Designing a minibinder for a Nocardioides SRPBCC family protein

How does a small, acidic protein grip a surface that mixes greasy side chains, lysines and loop backbone? That is the problem posed by this site on an SRPBCC family protein from Nocardioides. All structures and binding outcomes here are computed, not measured.

Target sequence: MRYAQTATTSAPVQRLWAAVIDVERWPEWMETYESVRRNQPGPLRPGHTAHVKQKGLAGGDWTVTEFDEGSVFSWENVKPGVRFVGRHAVAAEPSGGSRVMLSFEASGPLSGLVRLFYGRKVRAYLDIEAARLAAAAVKVA

Starting binder: SSEEEEQMKLFARILSNLRRLRRSDDDDEENRREKLELLKDIKKLIQRLFGDDDDDDDDEDAEDEDEDEDDD

In silico complex, binder last:
Amino acid sequence: MRYAQTATTSAPVQRLWAAVIDVERWPEWMETYESVRRNQPGPLRPGHTAHVKQKGLAGGDWTVTEFDEGSVFSWENVKPGVRFVGRHAVAAEPSGGSRVMLSFEASGPLSGLVRLFYGRKVRAYLDIEAARLAAAAVKVA
Amino acid sequence: SSEEEEQMKLFARILSNLRRLRRSDDDDEENRREKLELLKDIKKLIQRLFGDDDDDDDDEDAEDEDEDEDDD
């Protein structure tokens, strides 16, 4: 299973990125999140973890696997039989402002069942989250 | 950890039920009932692994009370 969504904002890319990496504040902006609690101090970097709980979904620990400052971060949640990857990228728009690009991937033997039972919810959540991050970039100034 | 052990148990039960479902024959009414029960169990196990308690309660009530009556 793989799904991606984008949203644009008038905010500069630096402000959009600041919202994207401020993960413990996501529940303030995105109604799909109940909590995000980081386990290590300091700026996000590969190997850092966070406990993430979303509405209607099991909570779990996500491990940062990719972090390019000002550009992209990814994290993964690995369970028996399935691996989830969330990717968060930003870029400046040629016309001004910026865009956020979110993607979700589920792989492994159980990924077909995840798509069957949770595919609609995952797509709906990514649509909401892209829009809310873009909106948060304007407000967080 | 005990959370990892619980997840491994859930995964093993899902695989066991999927193997039983693949061996089940549709031609017999008793086998059809067993197949439906296996599908319900797989759904509940998936929801325990990836959903939360509210989803389990709603789905459990809706499925257990009405659909097994007809063997459809």

At the start, the binder's first helix lies against target P80, G81 and L110, and its second against target L113, F117 and Y118. Binder F50 nestles among target K79, V82, F84, L110, V114 and Y118, and the following loop runs past target G56 and A58. Each new design is made from the best so far, called the working design.

1. Problem: Do Q to W at position 47 and D to H at position 52 impair binding? Solution: Yes, predicted binding is badly impaired. Binder Q47 only grazes target Y118, but binder D52 forms a salt bridge with target K53 and a hydrogen bond to the target's G56 backbone. Losing that charge may matter, though the variant cannot be placed reliably and neither mutation can be singled out.

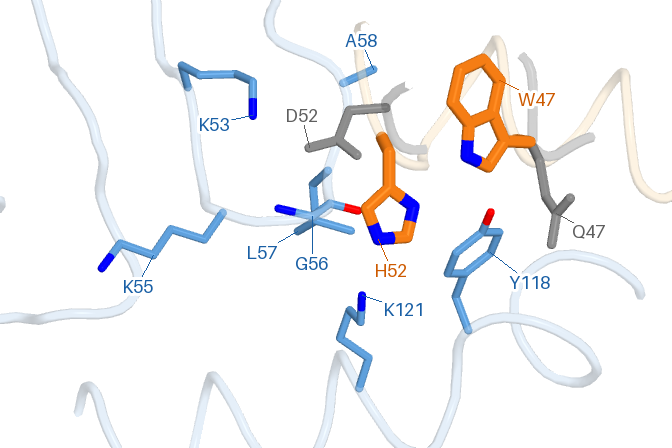
D to H at 52 and Q to W at 47 near target K53, G56 and Y118, with old side chains gray, new ones orange and target residues blue. Throughout, dashed lines are the polar contacts of just the one model drawn; only those that persist from model to model count as bonds in the text.

2. Problem: Rank K to Y at position 43 plus G to E at position 51 against the working design: which binds more strongly? Solution: The working design, by a wide predicted margin. Binder K43 rests on target F117, while binder G51, just past the second helix, hydrogen-bonds through its backbone to target A58 and Y118. No dependable complex emerges; perhaps this turn needs glycine's flexibility.

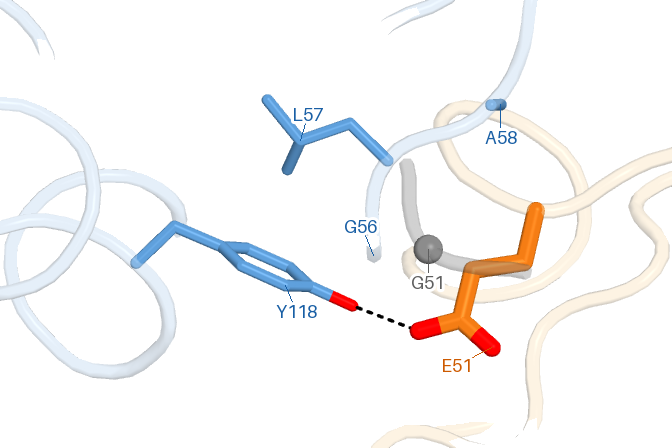
G to E at 51 beside target A58 and Y118.

3. Problem: What do K to Y at position 43 and G to F at position 51 do to affinity? Solution: They lower predicted affinity sharply. The same contacts are at stake, and the binder's placement is again uncertain. Acidic and aromatic replacements for glycine fare alike, but the shared tyrosine could also be responsible.

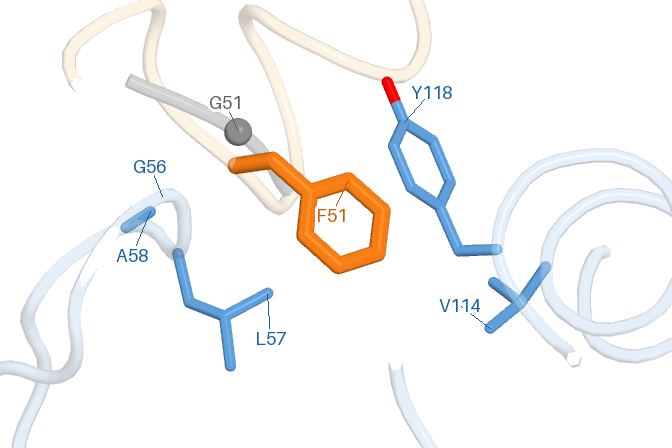
G to F at 51 beside target A58, V114 and Y118.

4. Problem: Suppose Q to E at position 7 and E to F at position 67 are present. Is this a poorer binder? Solution: Yes, it is predicted to be far poorer. Binder Q7 leans on target P80, while E67, in the binder's acidic tail, has no lasting partner. Without a trustworthy model of the variant, the contacts leave this loss unexplained.

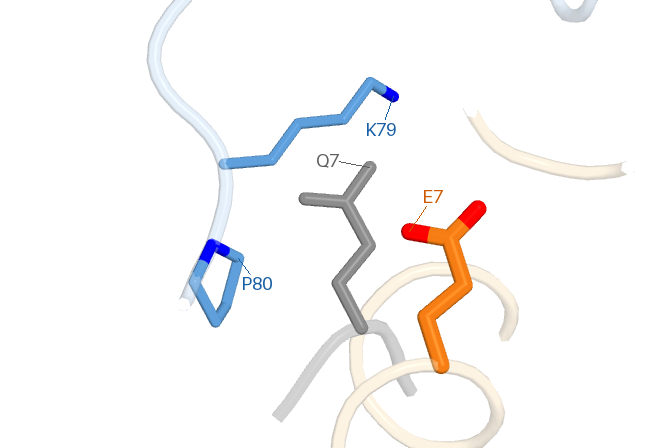
Q to E at 7 near target K79 and P80, with the variant overlaid on the earlier pose.

5. Problem: How does Q to E at position 7 with L to M at position 15 stack up against the working design? Solution: Ahead on predicted binding, so both mutations are kept. The binder shifts, and its E7 retains target P80 while adding a salt bridge to target K79. Binder M15 brushes target L110. The charge pair plausibly helps, which casts suspicion on position 67 in the previous design.

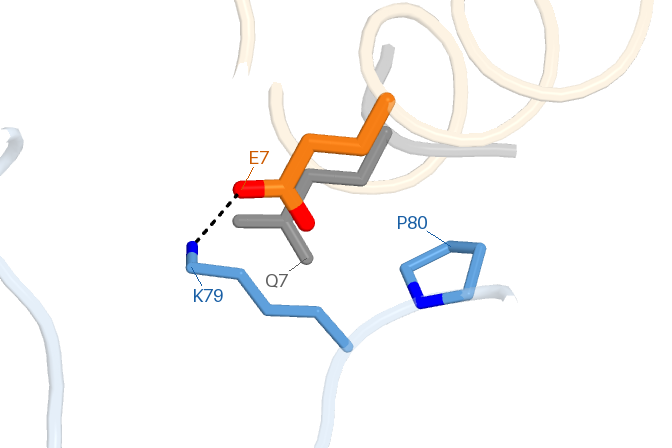
Q to E at 7 beside target K79 and P80.

6. Problem: Do I to F at position 42 and D to A at position 66 impair binding? Solution: Yes, computed binding falls steeply. Binder I42 sits against target L113, whereas binder D66 only skims target R120. An aromatic ring may be too bulky between the helices, though there is no reliable structure to confirm it.

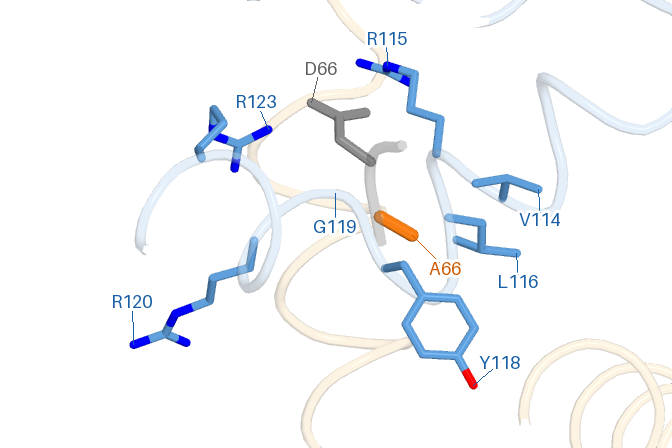
D to A at 66 near target R120 and R123, with the variant overlaid on the earlier pose.

7. Problem: Rank E to V at position 7 plus D to N at position 64 against the working design: which binds more strongly? Solution: The working design is predicted to be much stronger. Valine cannot keep the salt bridge to target K79, and binder D64 has only a glancing contact with target L116. Position 7 is thus the likelier cause, although the variant's placement is unresolved.

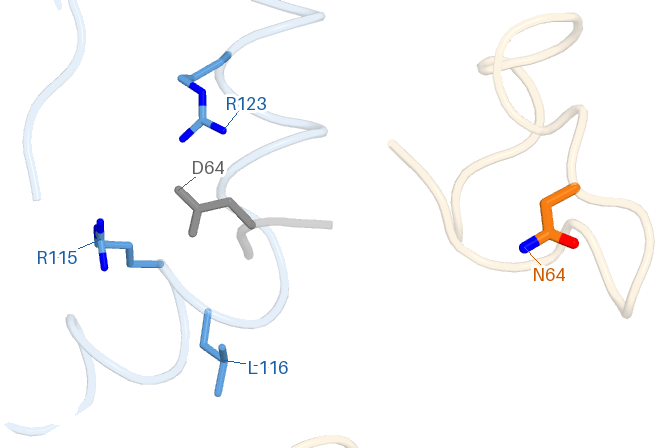
D to N at 64 near target R115, L116 and R123, with the variant overlaid on the earlier pose.

8. Problem: What do D to V at position 64 and E to Q at position 65 do to affinity? Solution: Nothing meaningful; predicted affinity holds steady, and neither is kept. The binder shifts, position 64 loses its faint contact with target L116, and position 65 remains unengaged. These two charges appear dispensable.

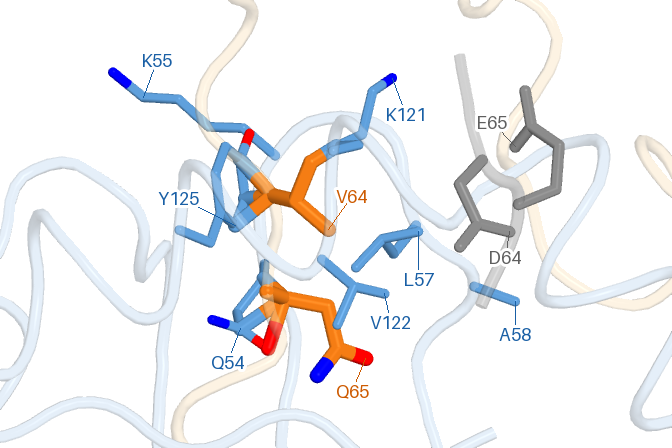
D to V at 64 and E to Q at 65 with target K55, K121 and Y125, the old binder overlaid on the new pose.

9. Problem: Suppose E to W at position 7 and G to V at position 51 are present. Is this a poorer binder? Solution: Yes, a much poorer one in the prediction. Tryptophan removes the charge facing target K79, and valine restricts the backbone that bonds to target A58 and Y118. Either could explain why no convincing complex forms.

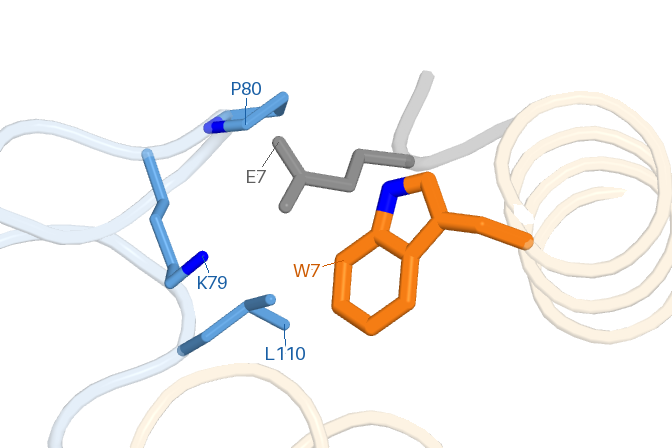
E to W at 7 near target K79, P80 and L110, with the variant overlaid on the earlier pose.

10. Problem: How does E to G at position 29 with I to M at position 46 stack up? Solution: Ahead of the working design in predicted binding, and both carry forward. Position 29 makes no stable contact before or after. Binder M46 keeps target L113 and F117, reaches target V114, and bonds through its backbone to target Y118, suggesting that a flexible, unbranched chain fits well. Binder M15 also settles against target P109. The gain comes despite losing the binder's G51 bond to target A58 and its D52 salt bridge, though D52 also escapes the like charge of target E34.

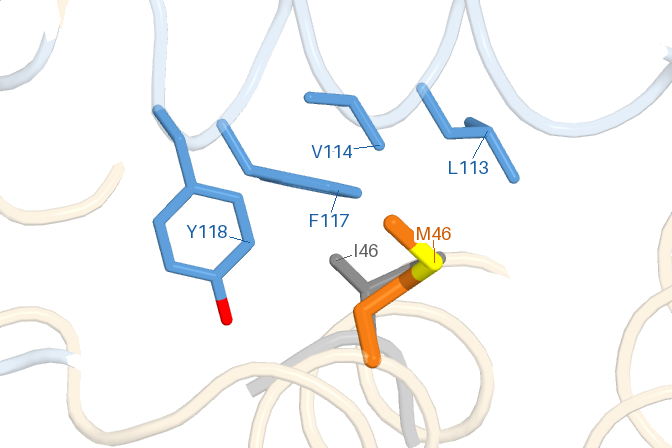
I to M at 46 among target L113, V114, F117 and Y118.

11. Problem: Do Q to R at position 47 and D to A at position 66 impair binding? Solution: No; predicted binding is left intact, and the working design stands. Either residue at 47 just grazes target Y118. Binder D66 by now touches target G119 and R120 and pairs with target R123, yet the shifted variant gives these up without evident cost. This points toward phenylalanine as the trouble in design 6.

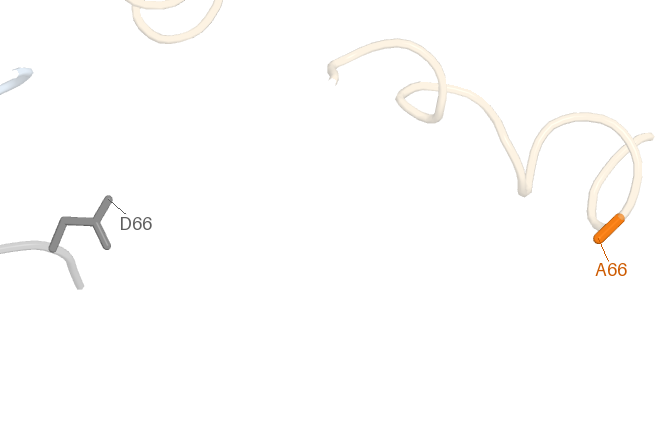
D to A at 66, the old binder overlaid on the new pose, with no target residue near enough to draw.

12. Problem: Rank D to P at position 53 plus D to E at position 58 against the working design: which binds more strongly? Solution: The variant is predicted to be stronger and becomes the working design. Binder D53 has no steady partner, but in the shifted complex proline lies against target F117 and Y118. Position 58 stays unengaged. Proline probably drives the gain, covering aromatic surface while stiffening the loop.

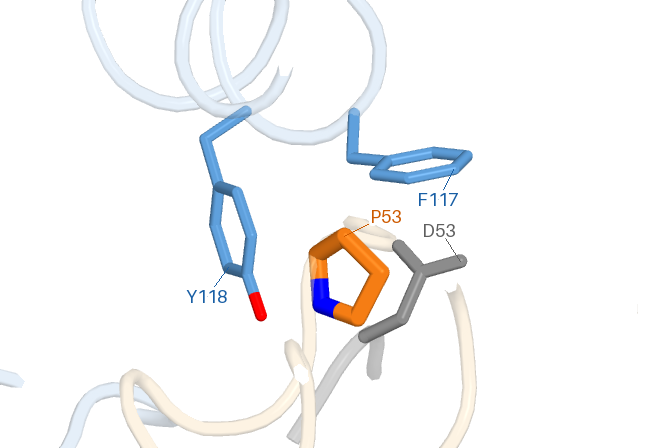
D to P at 53 beside target F117 and Y118.

13. Problem: What do F to I at position 11 and P to K at position 53 do to affinity? Solution: They greatly lower computed affinity. Binder I11 keeps target P80 and L110 but misses G81, and the new lysine abandons target F117 and Y118. The binder's G51 bond to target A58 and its D52 salt bridge return without rescuing it, suggesting that nonpolar coverage matters more.

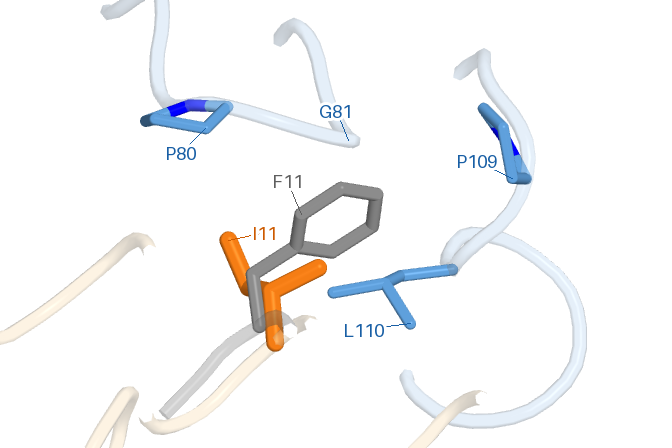
F to I at 11 near target P80, G81 and L110.

14. Problem: Suppose G to E at position 51 and D to W at position 55 are present. Is this a poorer binder? Solution: Yes, it is expected to be far poorer. Binder G51 bonds to target Y118, while binder D55 scarcely reaches target K121. The variant has no credible placement, and with binder K43 untouched this time, suspicion of replacing the glycine grows.

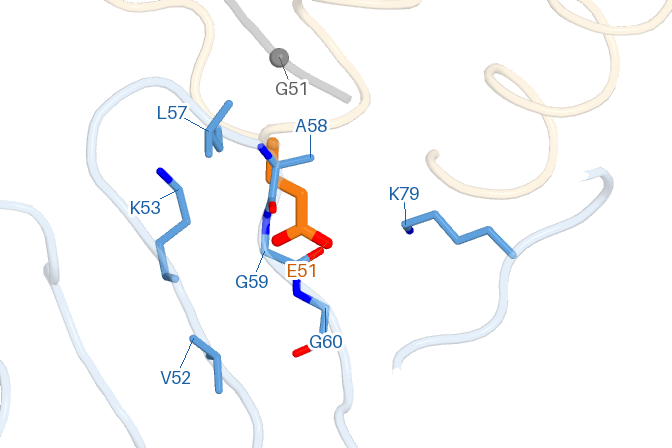
G to E at 51 near target L57, A58 and K79, with the variant overlaid on the earlier pose.

15. Problem: How does I to D at position 14 with F to Y at position 50 stack up? Solution: Far behind the working design on predicted binding. Binder Y50 keeps most of phenylalanine's neighbours and bonds to the target's P80 backbone, but both mutated positions lose target L110. The binder's E7 salt bridge also breaks. Added polarity probably suits this greasy patch poorly.

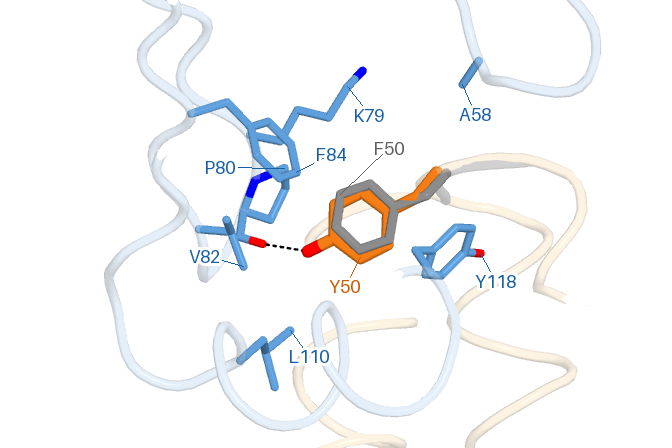
F to Y at 50 among target P80, V82, F84, L110 and Y118.

16. Problem: Do I to A at position 42 and L to Y at position 49 impair binding? Solution: Yes, modelled binding suffers severely. Binder A42 still meets target L113. Tyrosine replaces leucine's light contacts by pressing against target K79, P80 and V82 and bonding to the P80 backbone. Meanwhile binder E7 loses target K79 and P80, and binder I14 loses target L110, so tyrosine may be crowding out the first helix.

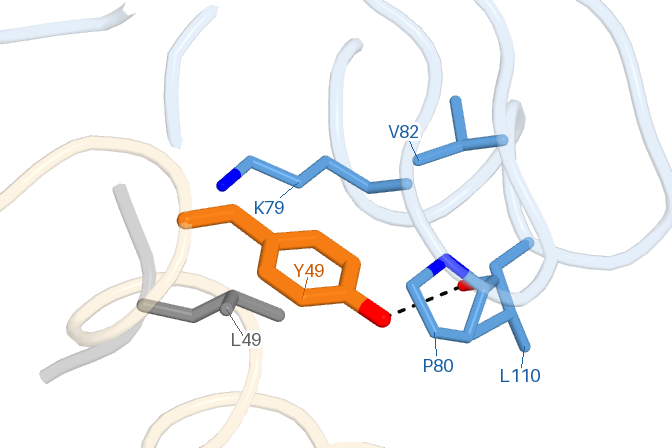
L to Y at 49 near target K79, P80 and V82.

17. Problem: Rank G to F at position 51 plus D to Q at position 55 against the working design: which binds more strongly? Solution: The working design, by a large computed margin. Binder F51 reaches target Y118 and K121, and binder Q55 skims target E34, K53 and G56. But the binder shifts: its M46 and D52 lose backbone bonds to target Y118 and G56 respectively, and its P53 leaves target F117. The new ring seems to cost the loop its fit.

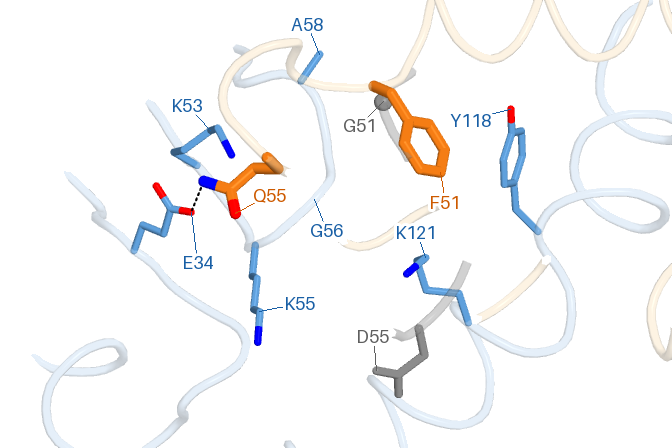
G to F at 51 and D to Q at 55 near target K53, G56, Y118 and K121.

The best overall is design 12, predicted to bind far better than the start. It carries E7, M15, G29, M46, P53 and E58.

Final binder: SSEEEEEMKLFARIMSNLRRLRRSDDDDGENRREKLELLKDIKKLMQRLFGDPDDDDEDEDAEDEDEDEDDD

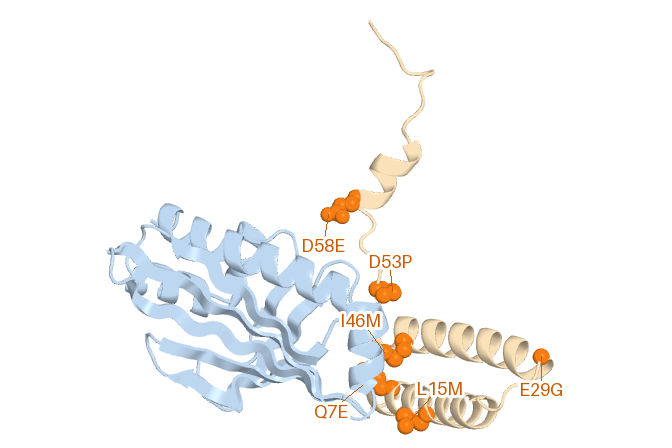
The final complex, with the target pale blue, the binder pale orange and side chains that differ from the start as orange spheres.

The predictions favor a nonpolar core: binder F11, I14 and M15 over target P80, P109 and L110; binder L18, I42 and M46 around target L113; and binder F50 among target V82, F84 and Y118. At the edges, they favor glutamate at 7 facing target K79, glycine at 51, and proline at 53 against target F117 and Y118, with the loop backbone bonding to target G56, Y118 and K121. The tail charges at binder positions 64 to 66 seem to matter little.

Because mutations come in pairs, individual preferences remain inferences. With that caution, the predictions argue against replacing binder G51, removing the charge at 7, shrinking the ring at 11, adding polarity at 14 or 50, and placing aromatic bulk at 42 or 49.